The target is a DNA binding domain-containing protein of the excisionase family, from Pseudonocardiaceae.

Target sequence: MTAPSHRTTAPQQDPPSRLYTPAEAADILTVRESWLRRQAGQRRIPCTFLGKHLRFSDADIQQIIAAGSRPTSGRRRTRRR

Starting nanobody binder, numbered sequentially like the target: QVQLVESGGGLVQAGDSLRLSCAASGRTFRWHSFGWFRQALGKEREFVAVISWLKNDTYYTDSVKGRFTISRDNAKNTVYLQMNSLKPEDTAVYYCARGGLGSIEELQGEGEYDYWGQGTQVTVSS

Predicted complex (target, then binder):
Amino acid sequence: MTAPSHRTTAPQQDPPSRLYTPAEAADILTVRESWLRRQAGQRRIPCTFLGKHLRFSDADIQQIIAAGSRPTSGRRRTRRR
Amino acid sequence: QVQLVESGGGLVQAGDSLRLSCAASGRTFRWHSFGWFRQALGKEREFVAVISWLKNDTYYTDSVKGRFTISRDNAKNTVYLQMNSLKPEDTAVYYCARGGLGSIEELQGEGEYDYWGQGTQVTVSS
């Protein structure tokens, strides 16, 4: 979606969220890239596709982190659905 | 690969100020915590300060609280250590290190850091 109604303002709003490659996202999350790709392929984690290229937005990464930090996951289960 | 390059060290007098810089490569800088560690001659490397990935929370070892300030500039991929009121006891090689998503308590341990700079010497004469 292109930016709406920007015709009357000189600068755009803050730039959109950055998109990361699977290698970059794996580095951020301290996981193996192969594991991350598998989770995305199984639709177990949020991700962003540009055509056939797998990417992760800032929002995707934040959601993955938040899912792993649930307060009641002291049962050793982490819900990642 | 991530590279960390420290700069800004040198020889100063007690009471002087010095600012160290740590330039980091890569596109993931803002998602990482960064720590400063130091090693005086003949001693074990010790934690100095950390700036956390989460909300840029900071923590300092007791001997530098109130004198040192850690900060970061995400646009420049650079971490800083502002050192004021320097003492001869601050003489050491200072290392920048990149950490992950750990808590601020975990980030006081060297084991939480995956990349380290080569270090920059700070010498404080009396």

All structures and binding outcomes described here are computed, not measured.

The first round mutates two residues in the binder's CDR3 loop: arginine 98 to glycine and leucine 101 to methionine. Arg98 forms a salt bridge with target Asp27, while Leu101 rests against target Leu29 and Ile65. The pair is predicted to be very harmful, so the starting design remains the running best. No reliable pose emerges. Methionine is still hydrophobic, but glycine cannot pair with an acid, which makes the lost bridge a plausible cause.

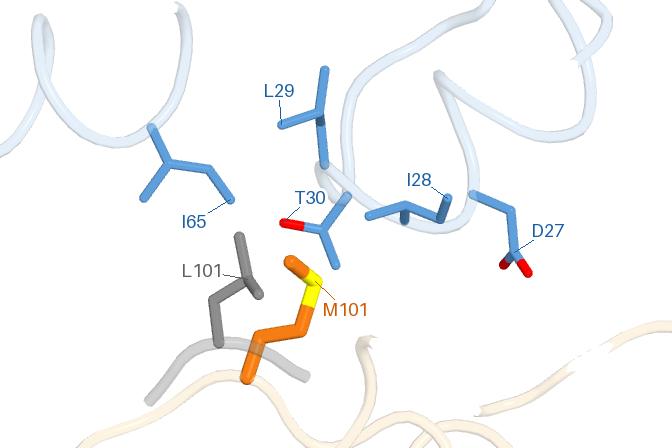
Leucine 101 to methionine, overlaid on the earlier pose near target Ile28, Leu29 and Ile65, with the old side chain gray, the new one orange and target residues blue. Each close-up shows one of several predicted models, with close polar atoms joined by dashes; some don't hold up in repeat predictions, and the text doesn't count them.

Round two revisits these contacts, changing arginine 98 to lysine and leucine 101 to phenylalanine. The variant ranks lower, and its placement is uncertain. Lysine keeps the charge but lacks arginine's broad, forked tip, and phenylalanine may be too bulky for the spot leucine fills.

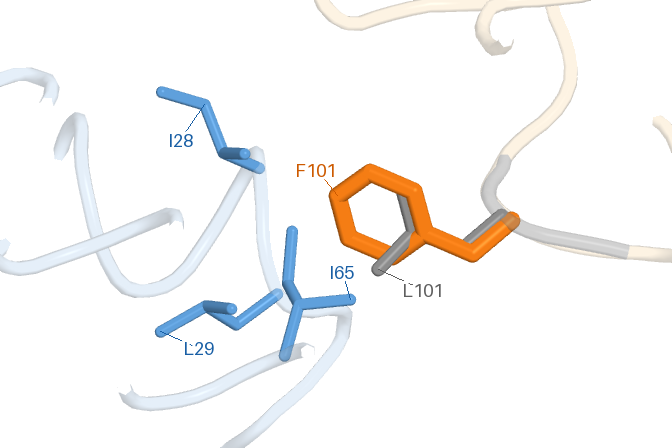
Leucine 101 to phenylalanine, overlaid on the earlier pose beside target Ile28, Leu29 and Ile65.

In CDR1, round three takes arginine 30 to asparagine and tryptophan 31 to valine. Arg30 pairs with target Asp58. Trp31 hydrogen-bonds to target Tyr20 and Asp58 and lies against both, as well as Ile28, Ile61, Gln62 and Ile65. The design comes out far behind in the prediction, without a dependable pose. Asparagine is uncharged, and valine is probably too small to cover this largely hydrophobic patch.

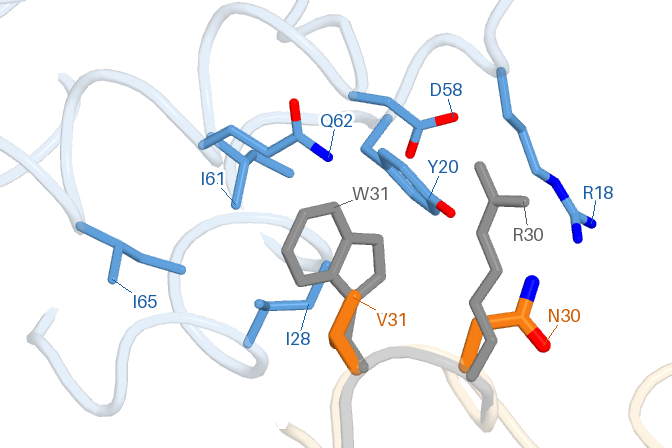
Arginine 30 to asparagine and tryptophan 31 to valine, overlaid on the earlier pose near target Tyr20, Ile28, Asp58 and Ile65.

Round four combines arginine 27 to tyrosine, in CDR1, with arginine 98 to alanine. The binder's Arg27 forms a salt bridge with target Glu24 and a hydrogen bond to the backbone of target Leu19; Arg98 pairs with target Asp27. This variant ranks far lower and cannot be placed with confidence, plausibly because neighboring acids on a target helix both lose their partners.

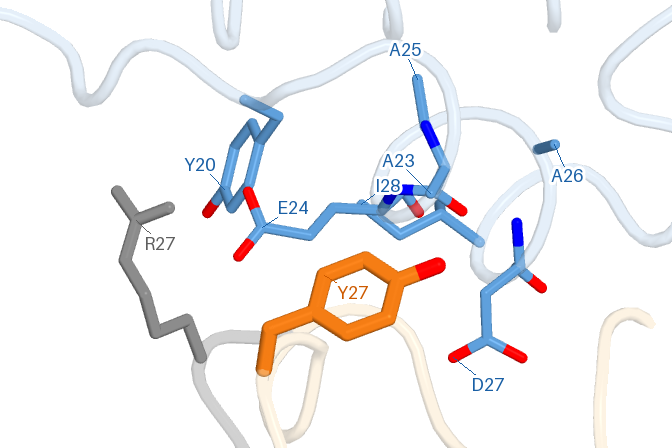
Arginine 27 to tyrosine, overlaid on the earlier pose near target Tyr20, Glu24 and Asp27.

Round five changes threonine 28 to leucine in CDR1 and tryptophan 53 to phenylalanine in CDR2. Thr28 nestles among target Tyr20, Glu24 and Ile28, and Trp53 leans on target Ile65. The mutations are predicted to be strongly harmful, and the binding position is unresolved. Leucine may crowd a space suited to threonine, although the smaller ring at 53 could also contribute.

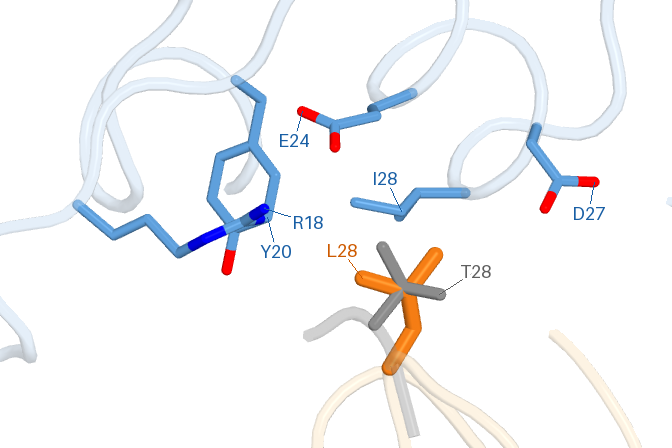
Threonine 28 to leucine, with target Tyr20, Glu24, Asp27 and Ile28.

Round six mutates leucine 101 to arginine and aspartate 114 to asparagine, both in CDR3. Leu101 touches target Leu29 and Ile65, while Asp114 sits close to the like charge of target Asp27. The variant comes out ahead in the prediction and becomes the running best. Arg101 still meets Ile65 and adds a hydrogen bond to the backbone of target Ile28; Asn114 has no lasting contact. In CDR1, the binder's His32 gains a hydrogen bond to target Asp27, Thr28 and Trp31 lose their packing against target Tyr20, and Trp31 loses its hydrogen bond to target Asp58. Relieved repulsion and arginine's ability to combine packing with hydrogen bonding could each explain the gain.

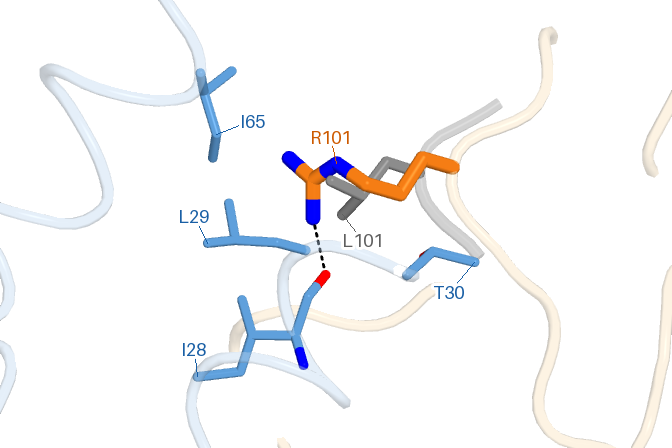
Leucine 101 to arginine, with target Ile28, Leu29, Thr30 and Ile65.

From this new base, round seven changes tryptophan 31 to leucine and tryptophan 53 to glycine. Trp31 hydrogen-bonds to target Tyr20 and covers the patch around Ile28, Ile61 and Ile65, whereas Trp53 only grazes target Ile65. The result ranks much lower, with no trustworthy pose. Position 31 had more to lose, and leucine offers neither the indole's breadth nor its hydrogen-bond donor.

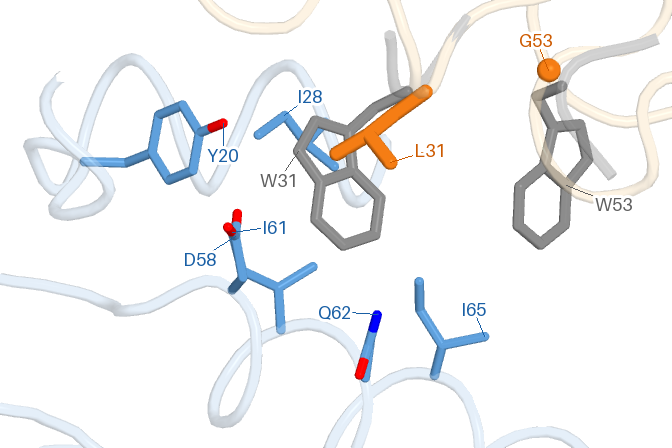
Tryptophan 31 to leucine and tryptophan 53 to glycine, overlaid on the earlier pose near target Tyr20, Ile28, Ile61 and Ile65.

Round eight pairs arginine 27 to tyrosine with arginine 98 to serine. Arg27 now reaches target Ser17 as well as Leu19 and Glu24, and Arg98 still bridges to target Asp27. The prediction puts the variant far behind and finds no settled arrangement. Hydroxyl groups can form hydrogen bonds, but apparently do not replace these positive charges.

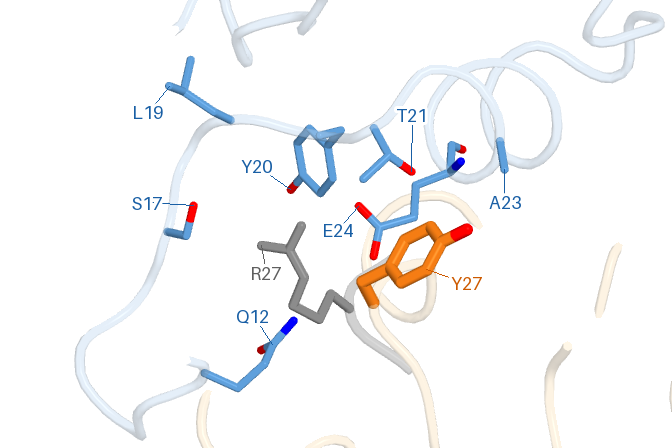
Arginine 27 to tyrosine, overlaid on the earlier pose near target Ser17, Leu19 and Glu24.

In round nine, the mutations are arginine 27 to histidine, at the contact with target Glu24, and tryptophan 31 to phenylalanine, over the target's isoleucine patch. Together they are predicted to be very harmful, leaving the pose in doubt. Histidine is shorter and mostly neutral, while phenylalanine, though aromatic, cannot donate the hydrogen bond to target Tyr20. Either shortfall may matter.

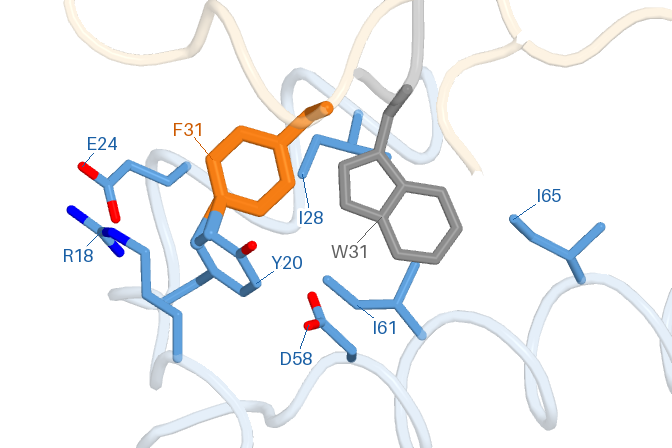
Tryptophan 31 to phenylalanine, with target Tyr20, Ile28, Ile61 and Ile65.

Round ten changes arginine 30 to lysine and, in CDR2, serine 52 to threonine. Arg30 pairs with target Asp58, and Ser52 has no persistent contact. The design ranks higher, and both mutations enter the running best. Lys30 keeps the salt bridge, and Thr52 still makes no stable contact. The binder's Trp31 again rests against target Tyr20, but His32 loses its hydrogen bond to target Asp27, and the binder's Arg27 comes near the like-charged target Arg18. Lysine seems sufficient for Asp58, though these mixed changes do not clearly explain the gain.

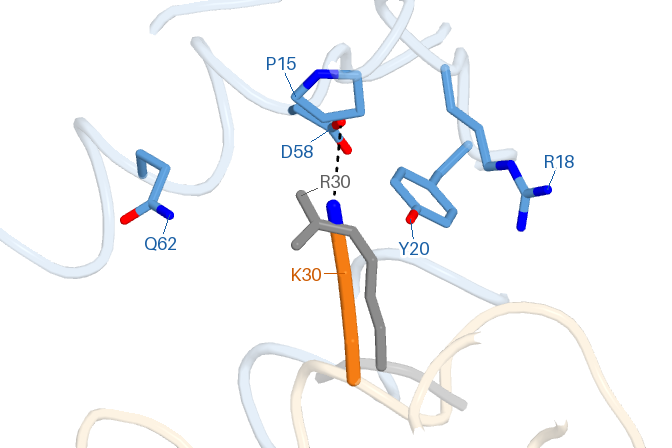
Arginine 30 to lysine, with target Arg18, Tyr20, Asp58 and Gln62.

Round eleven takes tryptophan 31 to isoleucine and arginine 98 to tyrosine, at the contacts with the target's hydrophobic patch and Asp27, respectively. The variant falls far behind in the prediction and has no convincing pose. As with valine and leucine, hydrophobicity alone may be inadequate at 31, but the salt-bridging charge at 98 disappears too.

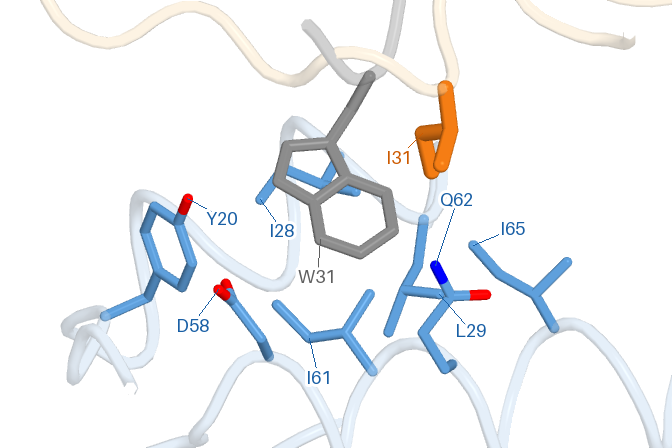
Tryptophan 31 to isoleucine, overlaid on the earlier pose near target Tyr20, Ile28, Ile61 and Ile65.

Round twelve mutates lysine 30 to glycine and arginine 101 to aspartate. Lys30 pairs with target Asp58; Arg101 hydrogen-bonds to the backbone of target Ile28 and Leu29 and touches Ile65. The combination is predicted to be severely harmful, and no clear pose results. Glycine gives up the salt bridge, and aspartate cannot donate to backbone carbonyls and brings negative charge toward an already acidic site.

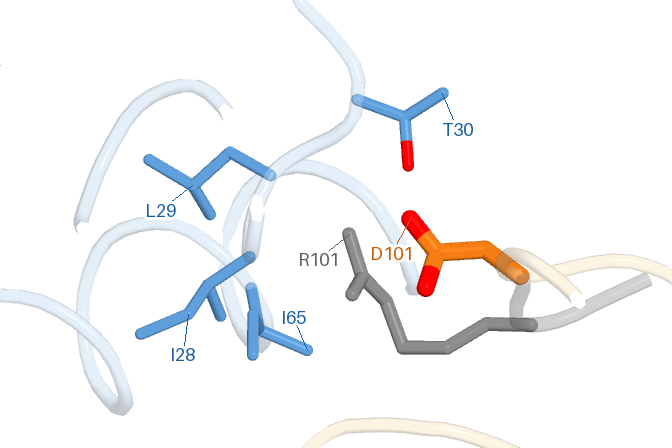
Arginine 101 to aspartate, overlaid on the earlier pose near target Ile28, Leu29 and Ile65.

Round thirteen changes arginine 27 to leucine and arginine 101 to leucine. Arg27 lies along target Arg18, hydrogen-bonds to it and to Leu19, and pairs with Glu24; Arg101 engages target Ile28, Leu29 and Ile65. The design ranks far lower, its position undetermined. Because the starting design accommodates Leu101, suspicion falls mainly on the loss of polar contacts at 27.

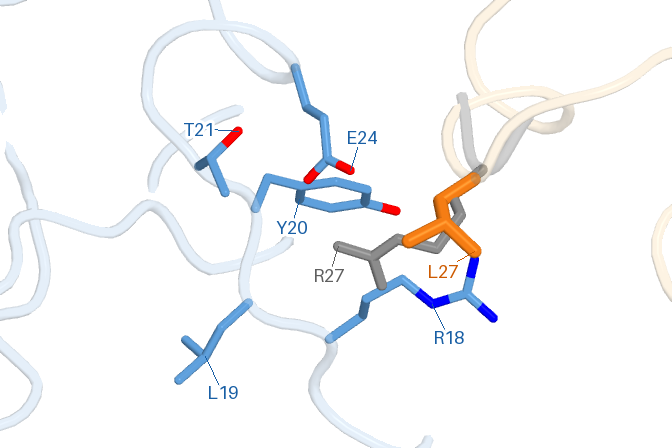
Arginine 27 to leucine, with target Arg18, Leu19 and Glu24.

Round fourteen makes two conservative mutations, threonine 28 to serine and arginine 101 to lysine. Thr28 sits against target Glu24 and Ile28 and hydrogen-bonds to Asp27, while Arg101 reaches target Ile28, Leu29 and Ile65. The variant comes out far behind in the prediction. The pose shifts: Ser28 touches only target Ile28, Lys101 keeps only the hydrogen bond to that residue's backbone, and the binder's Trp31 no longer lies against target Tyr20. Threonine's methyl group and arginine's larger tip may both support the fit, since retaining a hydroxyl and a charge does not preserve it.

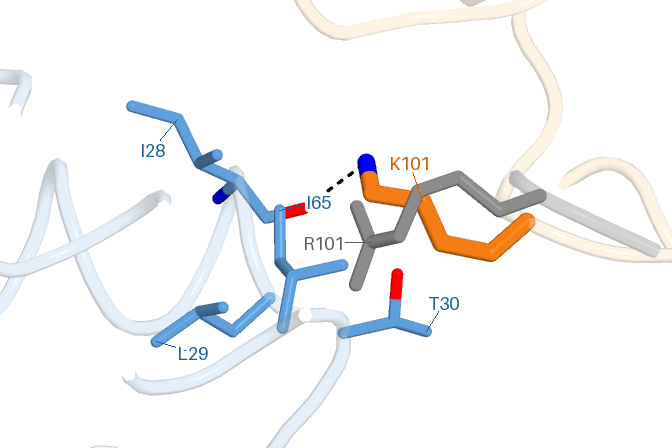
Arginine 101 to lysine, with target Ile28, Leu29, Thr30 and Ile65.

Round fifteen introduces arginine 27 to phenylalanine and lysine 30 to tyrosine, replacing the partners of target Glu24 and Asp58. These mutations are predicted to be highly harmful, and the complex cannot be modelled reliably. Aromatic surface appears to be a poor exchange for charge opposite these acids.

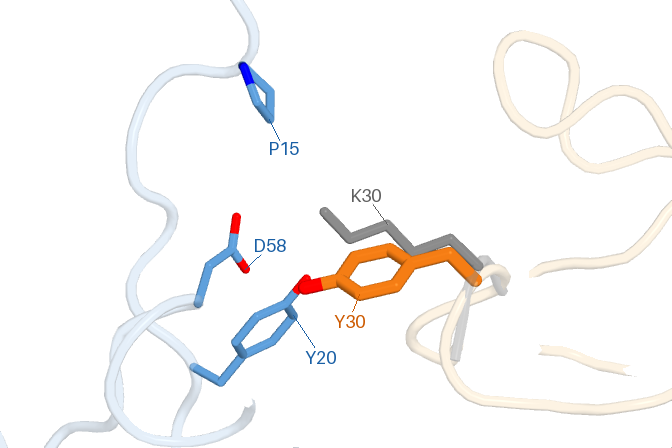
Lysine 30 to tyrosine, overlaid on the earlier pose near target Pro15, Tyr20 and Asp58.

In round sixteen, arginine 27 to aspartate alters the contact with target Arg18, Leu19 and Glu24, and arginine 101 to leucine alters that with target Ile28, Leu29 and Ile65. The variant ranks much lower and lacks a credible pose. An acid at 27 might attract Arg18, but the result suggests that this cannot make up for repelling Glu24 and losing arginine's hydrogen bonds.

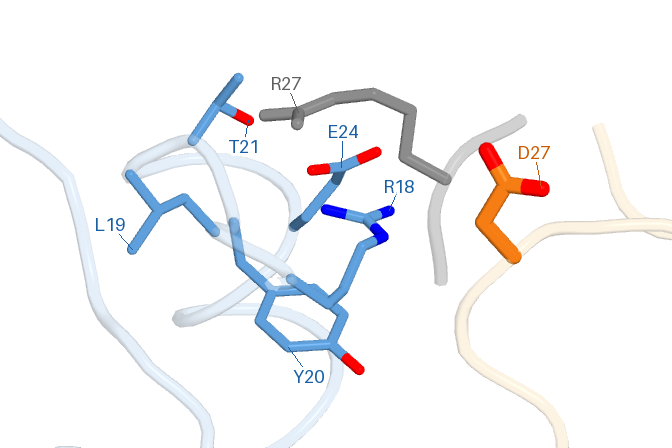
Arginine 27 to aspartate, with target Arg18, Leu19 and Glu24.

Round seventeen combines arginine 27 to tryptophan, beside target Arg18 and Glu24, with tryptophan 31 to asparagine, on the patch around target Ile28 and Ile65. The prediction leaves it far behind, with the docking uncertain. Each position probably receives unsuitable chemistry: a neutral ring faces an acid, and a small polar group faces hydrophobic side chains.

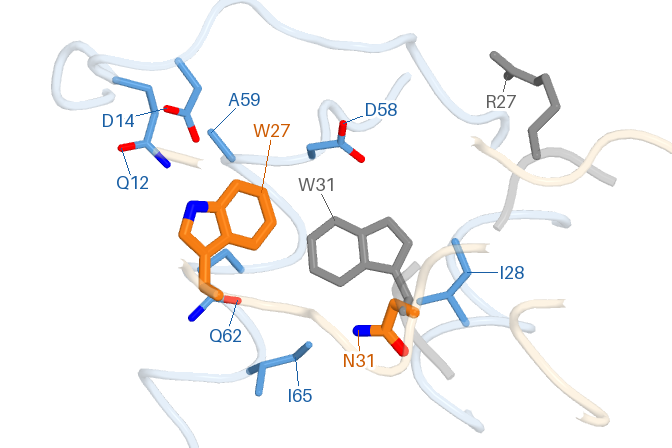
Arginine 27 to tryptophan and tryptophan 31 to asparagine, with target Ile28, Asp58, Gln62 and Ile65.

Round eighteen changes tryptophan 53 to glycine and, in CDR3, glutamate 106 to arginine. Trp53 rests on target Ile65, whereas Glu106 has no regular contact. The pair is predicted to be helpful and is carried into the running best. Neither new residue touches the target steadily, so the contacts do not explain the gain; a more positive binder may simply suit the acidic site. Trp53 appears dispensable, which points toward position 31 as the difficulty in round seven and position 28 in round five.

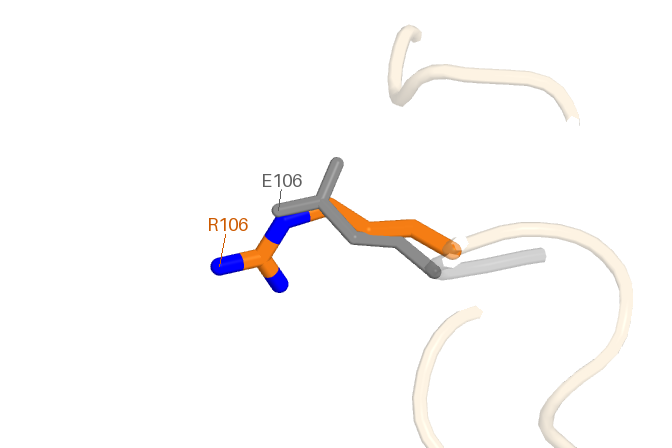
Glutamate 106 to arginine, with no target residue near enough to be drawn.

Round nineteen mutates arginine 27 to asparagine and arginine 101 to glutamine. Arg27 engages target Arg18, Leu19 and Glu24, while Arg101 now only leans on target Ile65. The variant ranks lower and is set aside. Asn27 keeps just a hydrogen bond to Glu24, whereas Gln101 retains the Ile65 contact and hydrogen-bonds to the backbone of target Ile28. The cost therefore seems more likely to arise at 27, though both positions lose a charge.

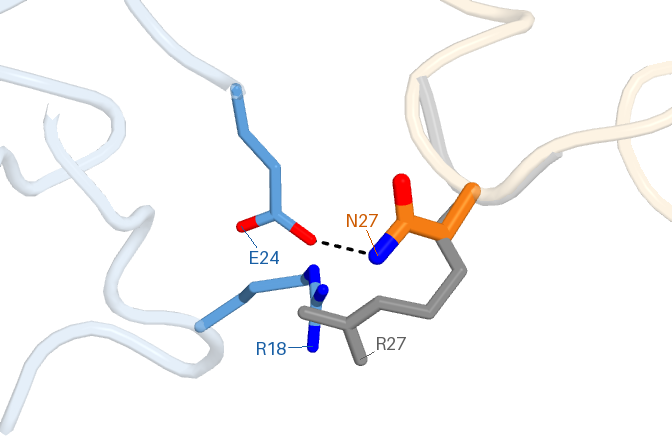
Arginine 27 to asparagine, with the old binder overlaid on the new pose near target Arg18 and Glu24.

The best design overall is that of round eighteen, carrying Lys30, Thr52, Gly53, Arg101, Arg106 and Asn114. It ranks far higher than the start, and its interface is predicted with moderate confidence.

Its sequence is: QVQLVESGGGLVQAGDSLRLSCAASGRTFKWHSFGWFRQALGKEREFVAVITGLKNDTYYTDSVKGRFTISRDNAKNTVYLQMNSLKPEDTAVYYCARGGRGSIERLQGEGEYNYWGQGTQVTVSS

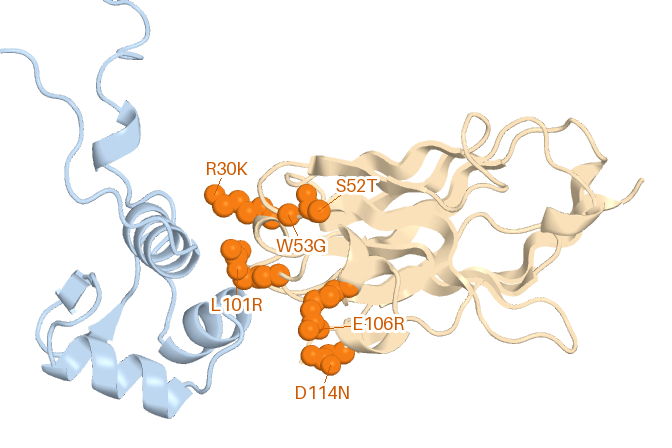
The whole final complex, with the target pale blue, the binder pale orange and side chains that differ from the start as orange spheres.

Against this target, the predictions favor a hydrophobic anchor flanked by positive charges, supplied mainly by CDR1 with support from CDR3. Because mutations always came in pairs, the preferences at individual positions are inferences. The anchor is the binder's Trp31, whose broad ring covers target Tyr20, Ile28, Ile61 and Ile65 and donates a hydrogen bond to Tyr20. Around it, the binder's Arg27 pairs with target Glu24 and reaches the Leu19 backbone, Arg98 pairs with target Asp27, and lysine or arginine at 30 pairs with target Asp58. Compact threonine is favored at binder position 28, and His32 adds contact with target Asp27. At 101, the favored side chain reaches target Ile65, as arginine does in the best design.

The predictions disfavor shrinking the anchor, resizing binder residue 28, and replacing the salt-bridging residues with neutral, aromatic or acidic ones. They also lean against binder acids near target Asp27. Binder positions 52, 53, 106 and 114, which make no lasting contact in the best design, appear to offer the most room for change.